Researcher: The target is a thiol:disulfide interchange protein: MKKFVLGGLSAAIMAFSGTTMAADFVAGKDYTVIANPGKVDVPGKIEVREFFWYGCPHCYKLEPFMQTWLKQLPKDVNFIRTPAAMNKVWEQGARAYYVSEALGVRQKTHLPLFHAIHAQNQQLFDQASLAKFYVNYGVPEQKFNSMFNSFPITSKIAESNKLAQQYQLTGVPAIVVNGKYVVQGEDGKVTQVVNYLIQKERTAKK

The starting nanobody, numbered sequentially along its chain, is: QVQLVESGGGLVQPGRSLRLSCAASGYDAIGIYMAWYRQAPGKQRELVASIYIWGSTKYADSVKGRFTISRDNGKNTVYLQMNSLKPEDTAVYYCNVNGWGYWGQGTQVTVSS

Backbone model:
């Protein structure tokens, strides 16, 4: 464990006491090792890929921790959100995510959609209800509907499912680091384990 | 809200069979991944068998050839057929849906003469 003390390092003794420590985490306990690892999208960067579903209460609970973590994202890390579509209900939310991305409204709708479902108990689990939600963000219902089942969006769904199957994901949320490790959870430990795995991948390069 | 209703546990003699079932309900109930875990007294919970919605299965080495997992997607139900039961199979068996997501309360299986 490494310790360091912030502020008036007027005492060398404080170097033995109050510091931020990097935790060591254990494979099979704190994260899992993927049997069939994947490639990263951007060579030379460490990839952190979040699989989620808007209807998942665990994903909703994790979201504030991910938002905080993203404010401190290192330049050598590539963060990707991949909406899970591993059943017909989840697929509806995944299609909405990719439509919102294509129409440039993802950033301003991502948290509000989570809130609408979980804090306001709106049943936003089909195309019609999702289309009405996005009207509130300047997306005409007809435009949303025309893209929702389009070939480009359906292709992104197929890619999401291919990765989820390759990584043998059992559910969401699931944070995949460098296509090699899976972290699951709903609180700040998730981002601590992710940061540990990022550092592990940095040192493995040398 | 996902609700898991387990059934089929009981007391049986060695060499006999039991069939466990777990019915899932709720809007998140369509299980991508459905599994049976077990926990014997004083031991950690362990995976017994799992099945994905696309059909892929996995078994613990200790149950291969004796246990069969299956699912009925129309009923959102997972089954564990347990043949040639041994005293070592004695445990509480837990239904799991979507991995970390949802767990049943457990059903006792006791194999003793």
């Amino acid at each position: 464990m490494k310790k360091f003390v912030l502020g008036g390092l007027s005492a060398a003794i404080m170097a033995f006491s109050g510091t931020t420590m990097a935790a060591d985490f254990v494979a099979g306990k704190d994260y899992t090792v993927i049997a069939n690892p994947g490639k990263v999208d951007v060579p030379g960067k460490i990839e952190v890929r979040e699989f989620f579903w808007y209807g998942c209460p665990h994903c909703y609970k994790l979201e504030p921790f991910m938002q905080t973590w993203l404010k401190q994202l290192p330049k050598d890390v590539n963060f990707i959100r991949t909406p899970a579509a591993m059943n017909k209900v989840w697929e509806q939310g995944a299609r909405a995510y990719y439509v919102s991305e294509a129409l440039g409204v993802r950033q301003k709708t991502h948290l509000p959609l989570f809130h609408a479902i979980h804090a306001q108990n709106q049943q936003l689990f089909d195309q019609a209800s999702l289309a009405k939600f996005y009207v509130n963000y300047g997306v005409p219902e007809q435009k949303f509907n025309s893209m929702f089942n389009s070939f480009p969006i359906t292709s992104k769904i197929a890619e999401s499912n291919k990765l989820a199957q390759q990584y043998q994901l059992t559910g969401v949320p699931a944070i995949v680091v460098n296509g090699k490790y899976v972290v699951q959870g709903e609180d700040g430990k998730v981002t601590q384990v992710v940061n540990y795995l990022i550092q592990k991948e940095r040192t493995a390069k040398k | 809200q996902v609700q898991l209703v387990e059934s089929g546990g009981g007391l049986v003699q060695p060499g006999r069979s039991l069939r466990l079932s777990c019915a899932a309900s709720g809007y998140d109930a369509i299980g991508i991944y459905m599994a049976w875990y077990r926990q014997a007294p004083g031991k950690q919970r362990e995976l017994v068998a799992s099945i994905y919605i696309w059909g892929s299965t996995k078994y613990a080495d200790s149950v291969k050839g004796r246990f069969t997992i299956s699912r009925d997607n129309g009923k959102n139900t997972v089954y564990l057929q347990m043949n040639s039961l041994k005293p070592e199979d004695t445990a509480v068996y837990y239904c799991n849906v979507n991995g970390w997501g949802y767990w049943g309360q457990g059903t006792q299986v006791t194999v003793s003469s």

Modeller: All structures and binding changes discussed here are computed predictions, not measurements.

Researcher: What does Tyr33Leu do in the binder's CDR1?

Modeller: It is expected to reduce affinity. Leucine rests against target Thr170 just as tyrosine does. Elsewhere, contacts appear with target Met86 and Gly171, but the backbone of binder Gly101 loses its hydrogen bond to target His58. The broad aromatic ring may seat the binder better.

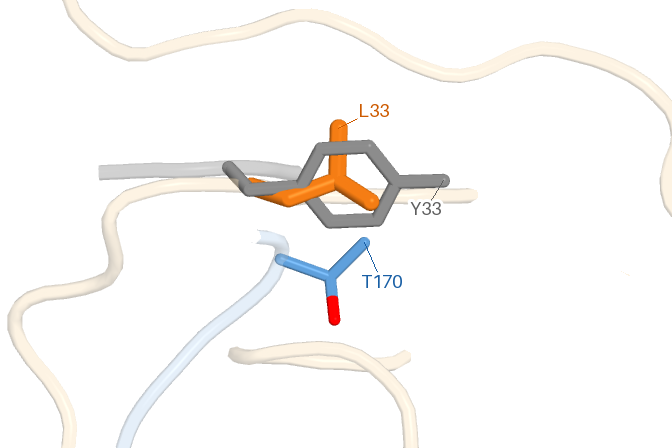
Tyr33Leu beside target Thr170, with the old side chain gray, the new one orange and target residues blue. Each close-up shows one of several predicted models, with close polar atoms joined by dashes; a bond that most other predictions lack is treated as absent in the text.

Researcher: And Ile30Ser, in the same loop?

Modeller: This swap is predicted to be harmful. Isoleucine touches target Asn87 and Val89. Serine keeps the Asn87 contact and adds a hydrogen bond to it through its own backbone, but gives up Val89. The bond from binder Gly101 to target His58 also disappears.

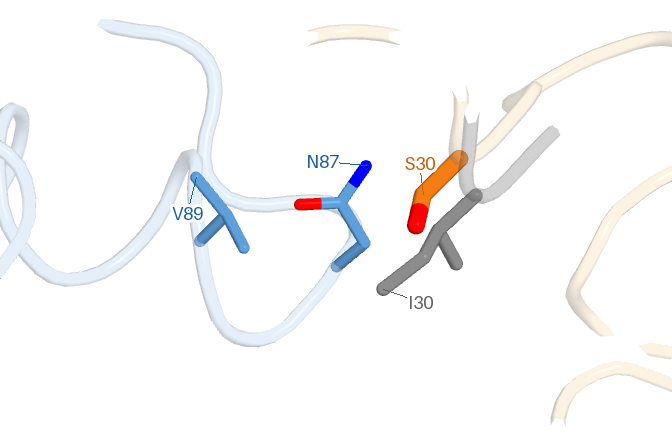
Ile30Ser with target Asn87 and Val89.

Researcher: What about Ile30Thr?

Modeller: It is expected to enhance affinity, and this variant replaces the starting design as the incumbent. Threonine trades isoleucine's packing for the same backbone hydrogen bond to target Asn87, while binder Asp28 gains contact with target Trp90. Since serine makes that bond too, the difference may lie in threonine's branched shape, which resembles isoleucine's and could support the loop.

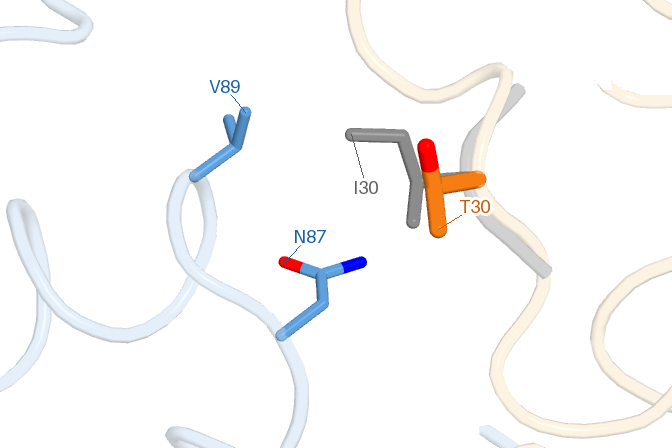
Ile30Thr with target Asn87 and Val89.

Researcher: With Thr30 carried forward, how does Gly99Ser in CDR3 fare?

Modeller: It is predicted to be very harmful. Glycine shares a backbone-to-backbone hydrogen bond with target Thr170. Serine still bonds to that residue and presses against it, but binder Asp28 loses its hold on target Trp53 and Trp90. An added side chain here may shift the whole binder.

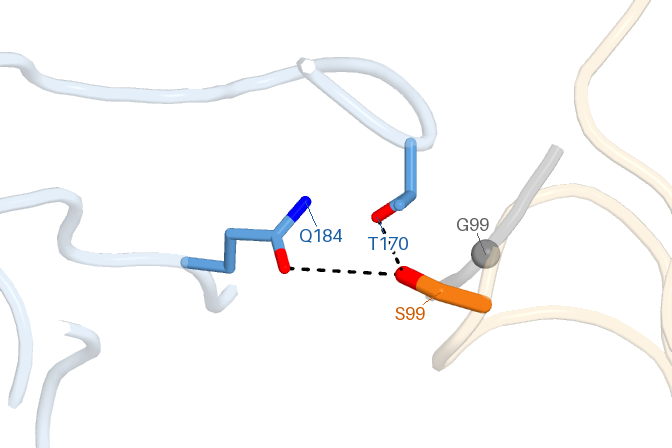
Gly99Ser with target Thr170 and Gln184.

Researcher: What happens with Tyr27Gln in CDR1?

Modeller: Affinity is expected to drop. In the incumbent, tyrosine lies against target Trp53 and Phe125 and hydrogen-bonds to the backbone of target Gly55. Glutamine retains only Phe125, suggesting that a flexible amide covers this aromatic patch less well.

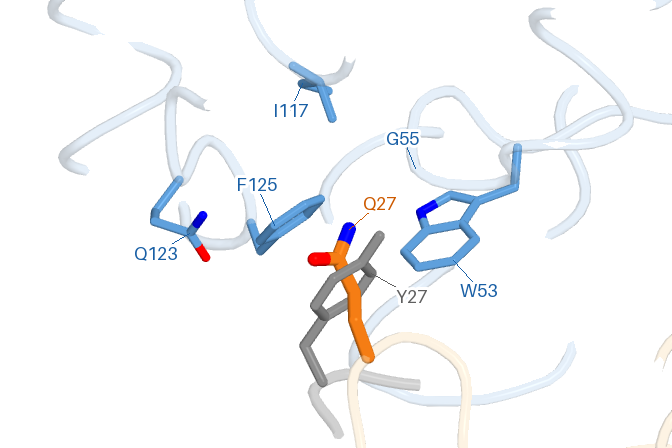
Tyr27Gln with target residues including Trp53, Gly55 and Phe125.

Researcher: And Tyr27Pro?

Modeller: Proline is also predicted to be harmful. It only grazes target Val89 and Phe125, and its small ring probably cannot reach Trp53 or Gly55 as tyrosine does.

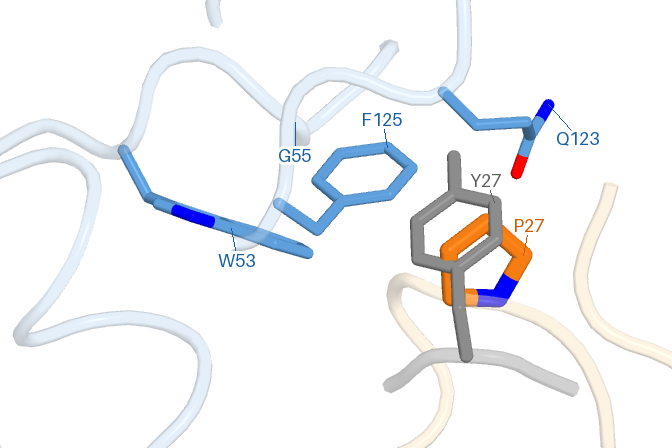
Tyr27Pro with target Trp53, Gly55, Gln123 and Phe125.

Researcher: In CDR2, what does Lys58Tyr do?

Modeller: It is expected to reduce affinity sharply. Lysine only brushes target Gln168, yet with tyrosine the binder cannot be placed reliably on the target. So light a contact does not explain the loss.

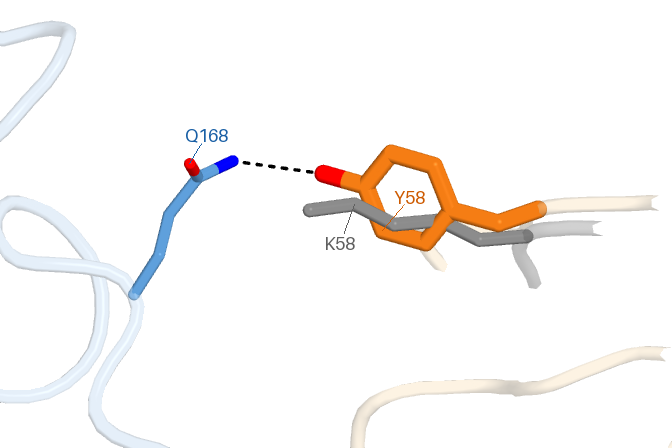
Lys58Tyr with target Gln168.

Researcher: How about Gly99Arg in CDR3?

Modeller: The prediction is that it is harmful. Arginine leans on target Thr170 without glycine's backbone bond, and binder Tyr27 and Gly101 lose their bonds to target Gly55 and His58, respectively. Together with serine, this suggests the loop favors glycine, though bulk alone cannot explain why arginine costs less.

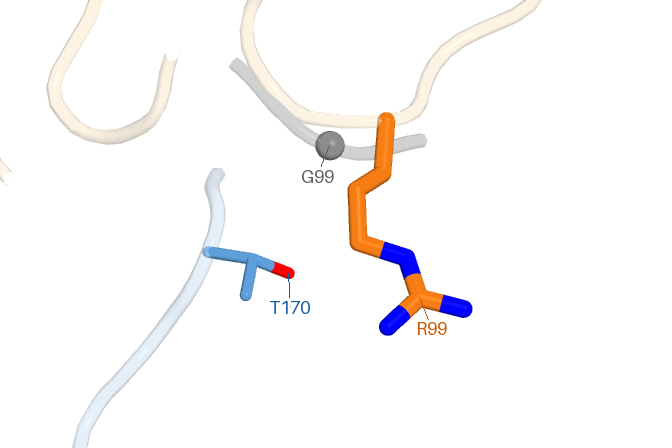
Gly99Arg with target Thr170.

Researcher: What comes of Lys58Ser?

Modeller: A large reduction in affinity is expected. As with tyrosine, no dependable binding arrangement emerges. Both replacements remove a positive charge, which may matter more than lysine's faint contact with target Gln168.

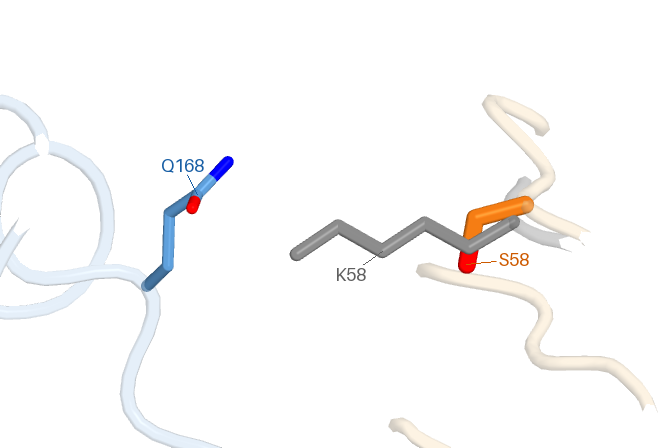
Lys58Ser overlaid on the earlier design's pose, with target Gln168.

Researcher: And Tyr33Ile in CDR1?

Modeller: That is predicted to be severely harmful. Tyrosine sits against target Thr170, whereas this variant's placement is too uncertain to assign contacts. Like leucine, isoleucine lacks the ring, and its branching near the backbone may fit even less well.

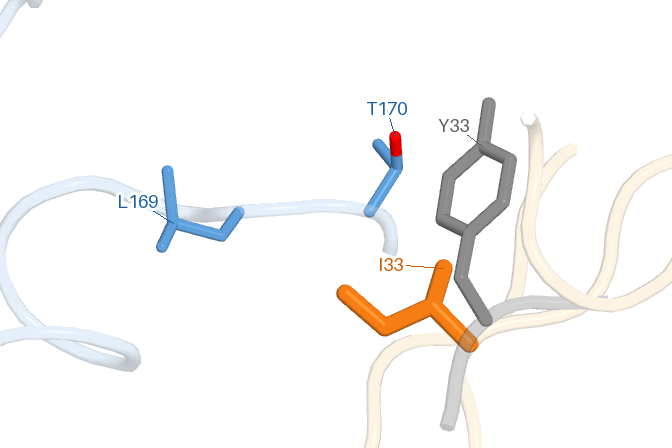
Tyr33Ile overlaid on the earlier design's pose, with target Leu169 and Thr170.

Researcher: How does Tyr52Ser in CDR2 compare with the incumbent?

Modeller: It is expected to reduce affinity greatly. Tyrosine covers target Gln168 and Thr170 and hydrogen-bonds to the Gln168 backbone. Serine has a hydroxyl too, but is presumably too short, and makes no lasting contact. Binder Tyr27 and Asp28 also lose hydrogen bonds, and new packing elsewhere does not appear to compensate.

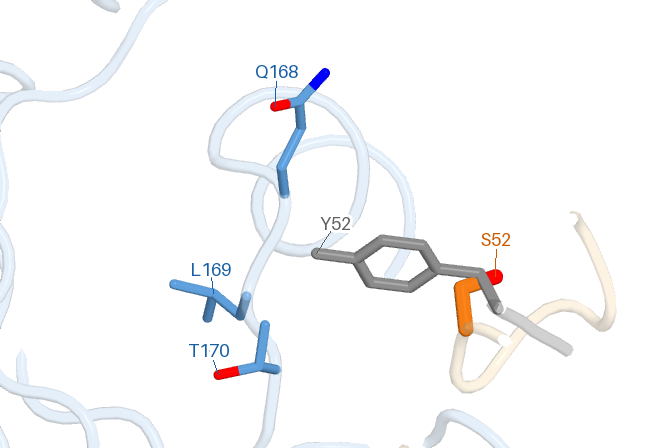
Tyr52Ser with target Gln168, Leu169 and Thr170.

Researcher: What about Ile32Gly in CDR1?

Modeller: This one is predicted to be harmful. Isoleucine nestles against target Met86, Asn87 and Trp90, while glycine holds none of them consistently. The likely cost is leaving a largely hydrophobic patch uncovered, perhaps with a looser loop as well.

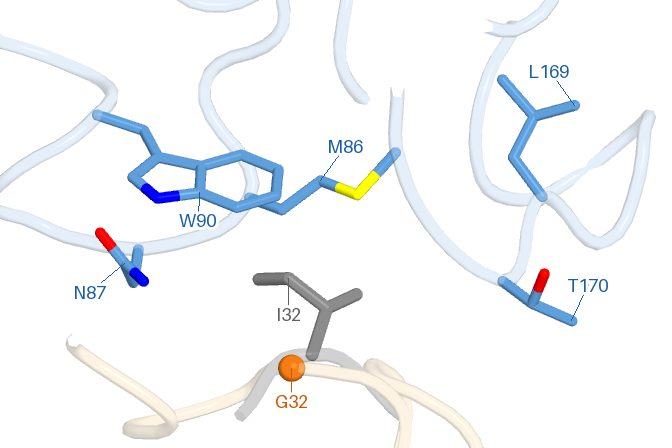
Ile32Gly with target residues including Met86, Asn87 and Trp90.

Researcher: And Trp54Tyr in CDR2?

Modeller: Reduced affinity is expected. Either ring meets target Gln165, so the local contact does not explain it. Binder Asn98 gains contacts with target Gly171 and Val172, while CDR1 loses some with target Trp53, Gly55 and Phe125. The larger ring may help set the binder's orientation.

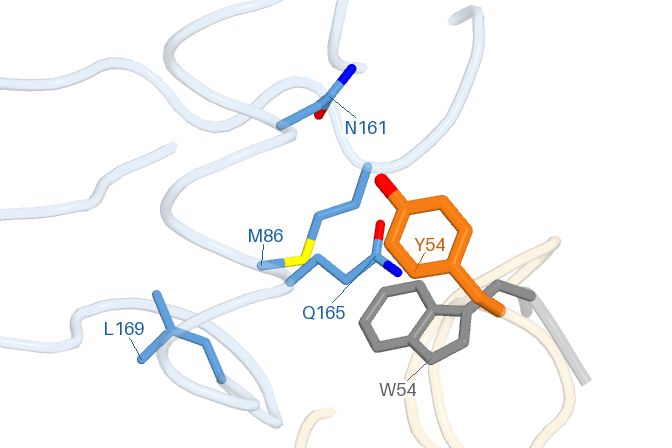
Trp54Tyr with target Met86, Asn161, Gln165 and Leu169.

Researcher: What does Lys58Phe give?

Modeller: It is predicted to be very harmful. Lysine's glancing contact with target Gln168 again gives way to an uncertain complex. Aromatic and small polar replacements all fare badly, so lysine's charge or its role within the nanobody may be responsible.

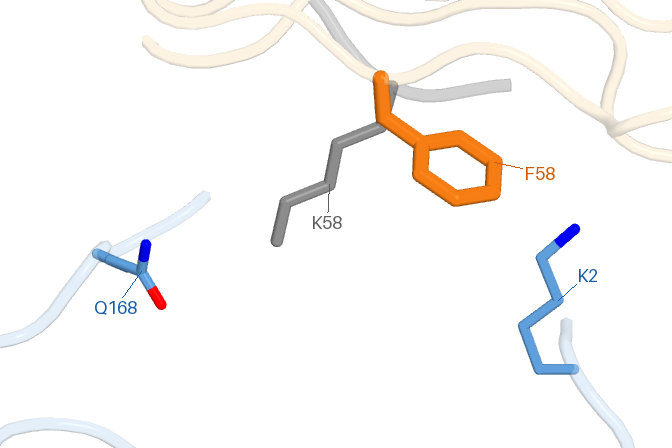
Lys58Phe with target Lys2 and Gln168.

Researcher: How does Tyr27Phe fare?

Modeller: It is expected to reduce affinity substantially. Only a hydroxyl is removed, yet the binder no longer has a convincing position on the target. Tyrosine's bond to target Gly55 may matter, but glutamine and proline lose it at less cost, so the size of this effect is unexplained.

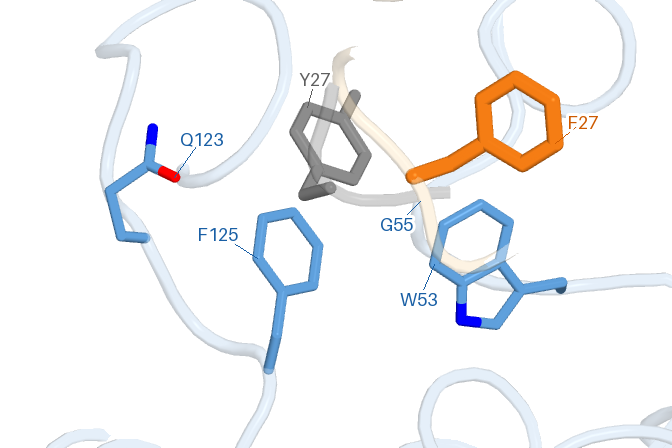
Tyr27Phe overlaid on the earlier design's pose, with target Trp53, Gly55, Gln123 and Phe125.

Researcher: And Tyr33Arg?

Modeller: Arginine is predicted to be highly harmful. A flexible, charged chain replaces the ring on target Thr170, and no reliable complex results. Alongside leucine and isoleucine, it points to a preference for tyrosine's flat shape.

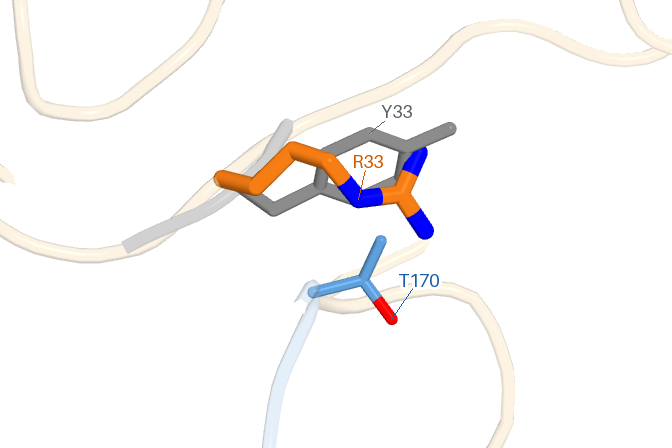
Tyr33Arg overlaid on the earlier design's pose, with target Thr170.

Researcher: What does Asp28Ile do in CDR1?

Modeller: It is predicted to be helpful, and the variant becomes the incumbent. Aspartate touches target Trp53 and Trp90 and hydrogen-bonds to the latter, whereas isoleucine lies against target Trp53 and Phe125. Binder Tyr27 releases target Gly55 and Phe125 and takes over the bond to Trp90. Binder Ala29 gains contact with target Val89, while binder Asn98 leaves Trp90. A hydrophobic side chain plausibly suits this aromatic patch better than a charge does.

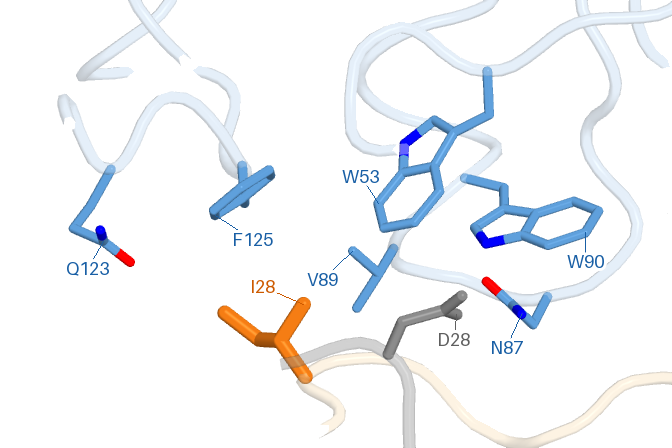
Asp28Ile with target residues including Trp53, Val89, Trp90 and Phe125.

Researcher: Which design is best overall?

Modeller: The one carrying Asp28Ile/Ile30Thr, which is expected to enhance affinity greatly over the start, with moderate confidence in its modelled interface. Its sequence is: QVQLVESGGGLVQPGRSLRLSCAASGYIATGIYMAWYRQAPGKQRELVASIYIWGSTKYADSVKGRFTISRDNGKNTVYLQMNSLKPEDTAVYYCNVNGWGYWGQGTQVTVSS

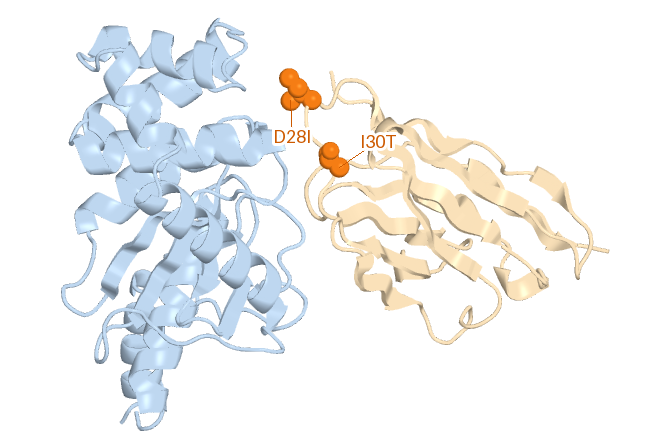
The final complex, with the target pale blue, the binder pale orange and side chains that differ from the start as orange spheres.

Researcher: What does this target want from a binder?

Modeller: The predictions favor a CDR1 that covers target Trp53, Phe125, Met86 and Trp90 with hydrophobic side chains, supported by hydrogen bonds. On the binder, that means tyrosine at 27 with its hydroxyl intact, isoleucine at 28 and 32, and threonine at 30, whose backbone bonds to target Asn87.

Along target Gln165 to Thr170, they favor the binder's aromatic Tyr33, Tyr52 and Trp54, together with glycine at 99. Binder Trp100 contacts target His58 and Gln184 to Glu186, and binder Gly101 bonds to His58, though no variant tests either position.

They argue against shrinking binder positions 32, 52 or 54, replacing the tyrosines at 27 and 33, using serine at 30, or adding a side chain at 99. They also favor keeping binder Lys58, where every replacement tried is predicted to be very harmful even though lysine hardly meets the target.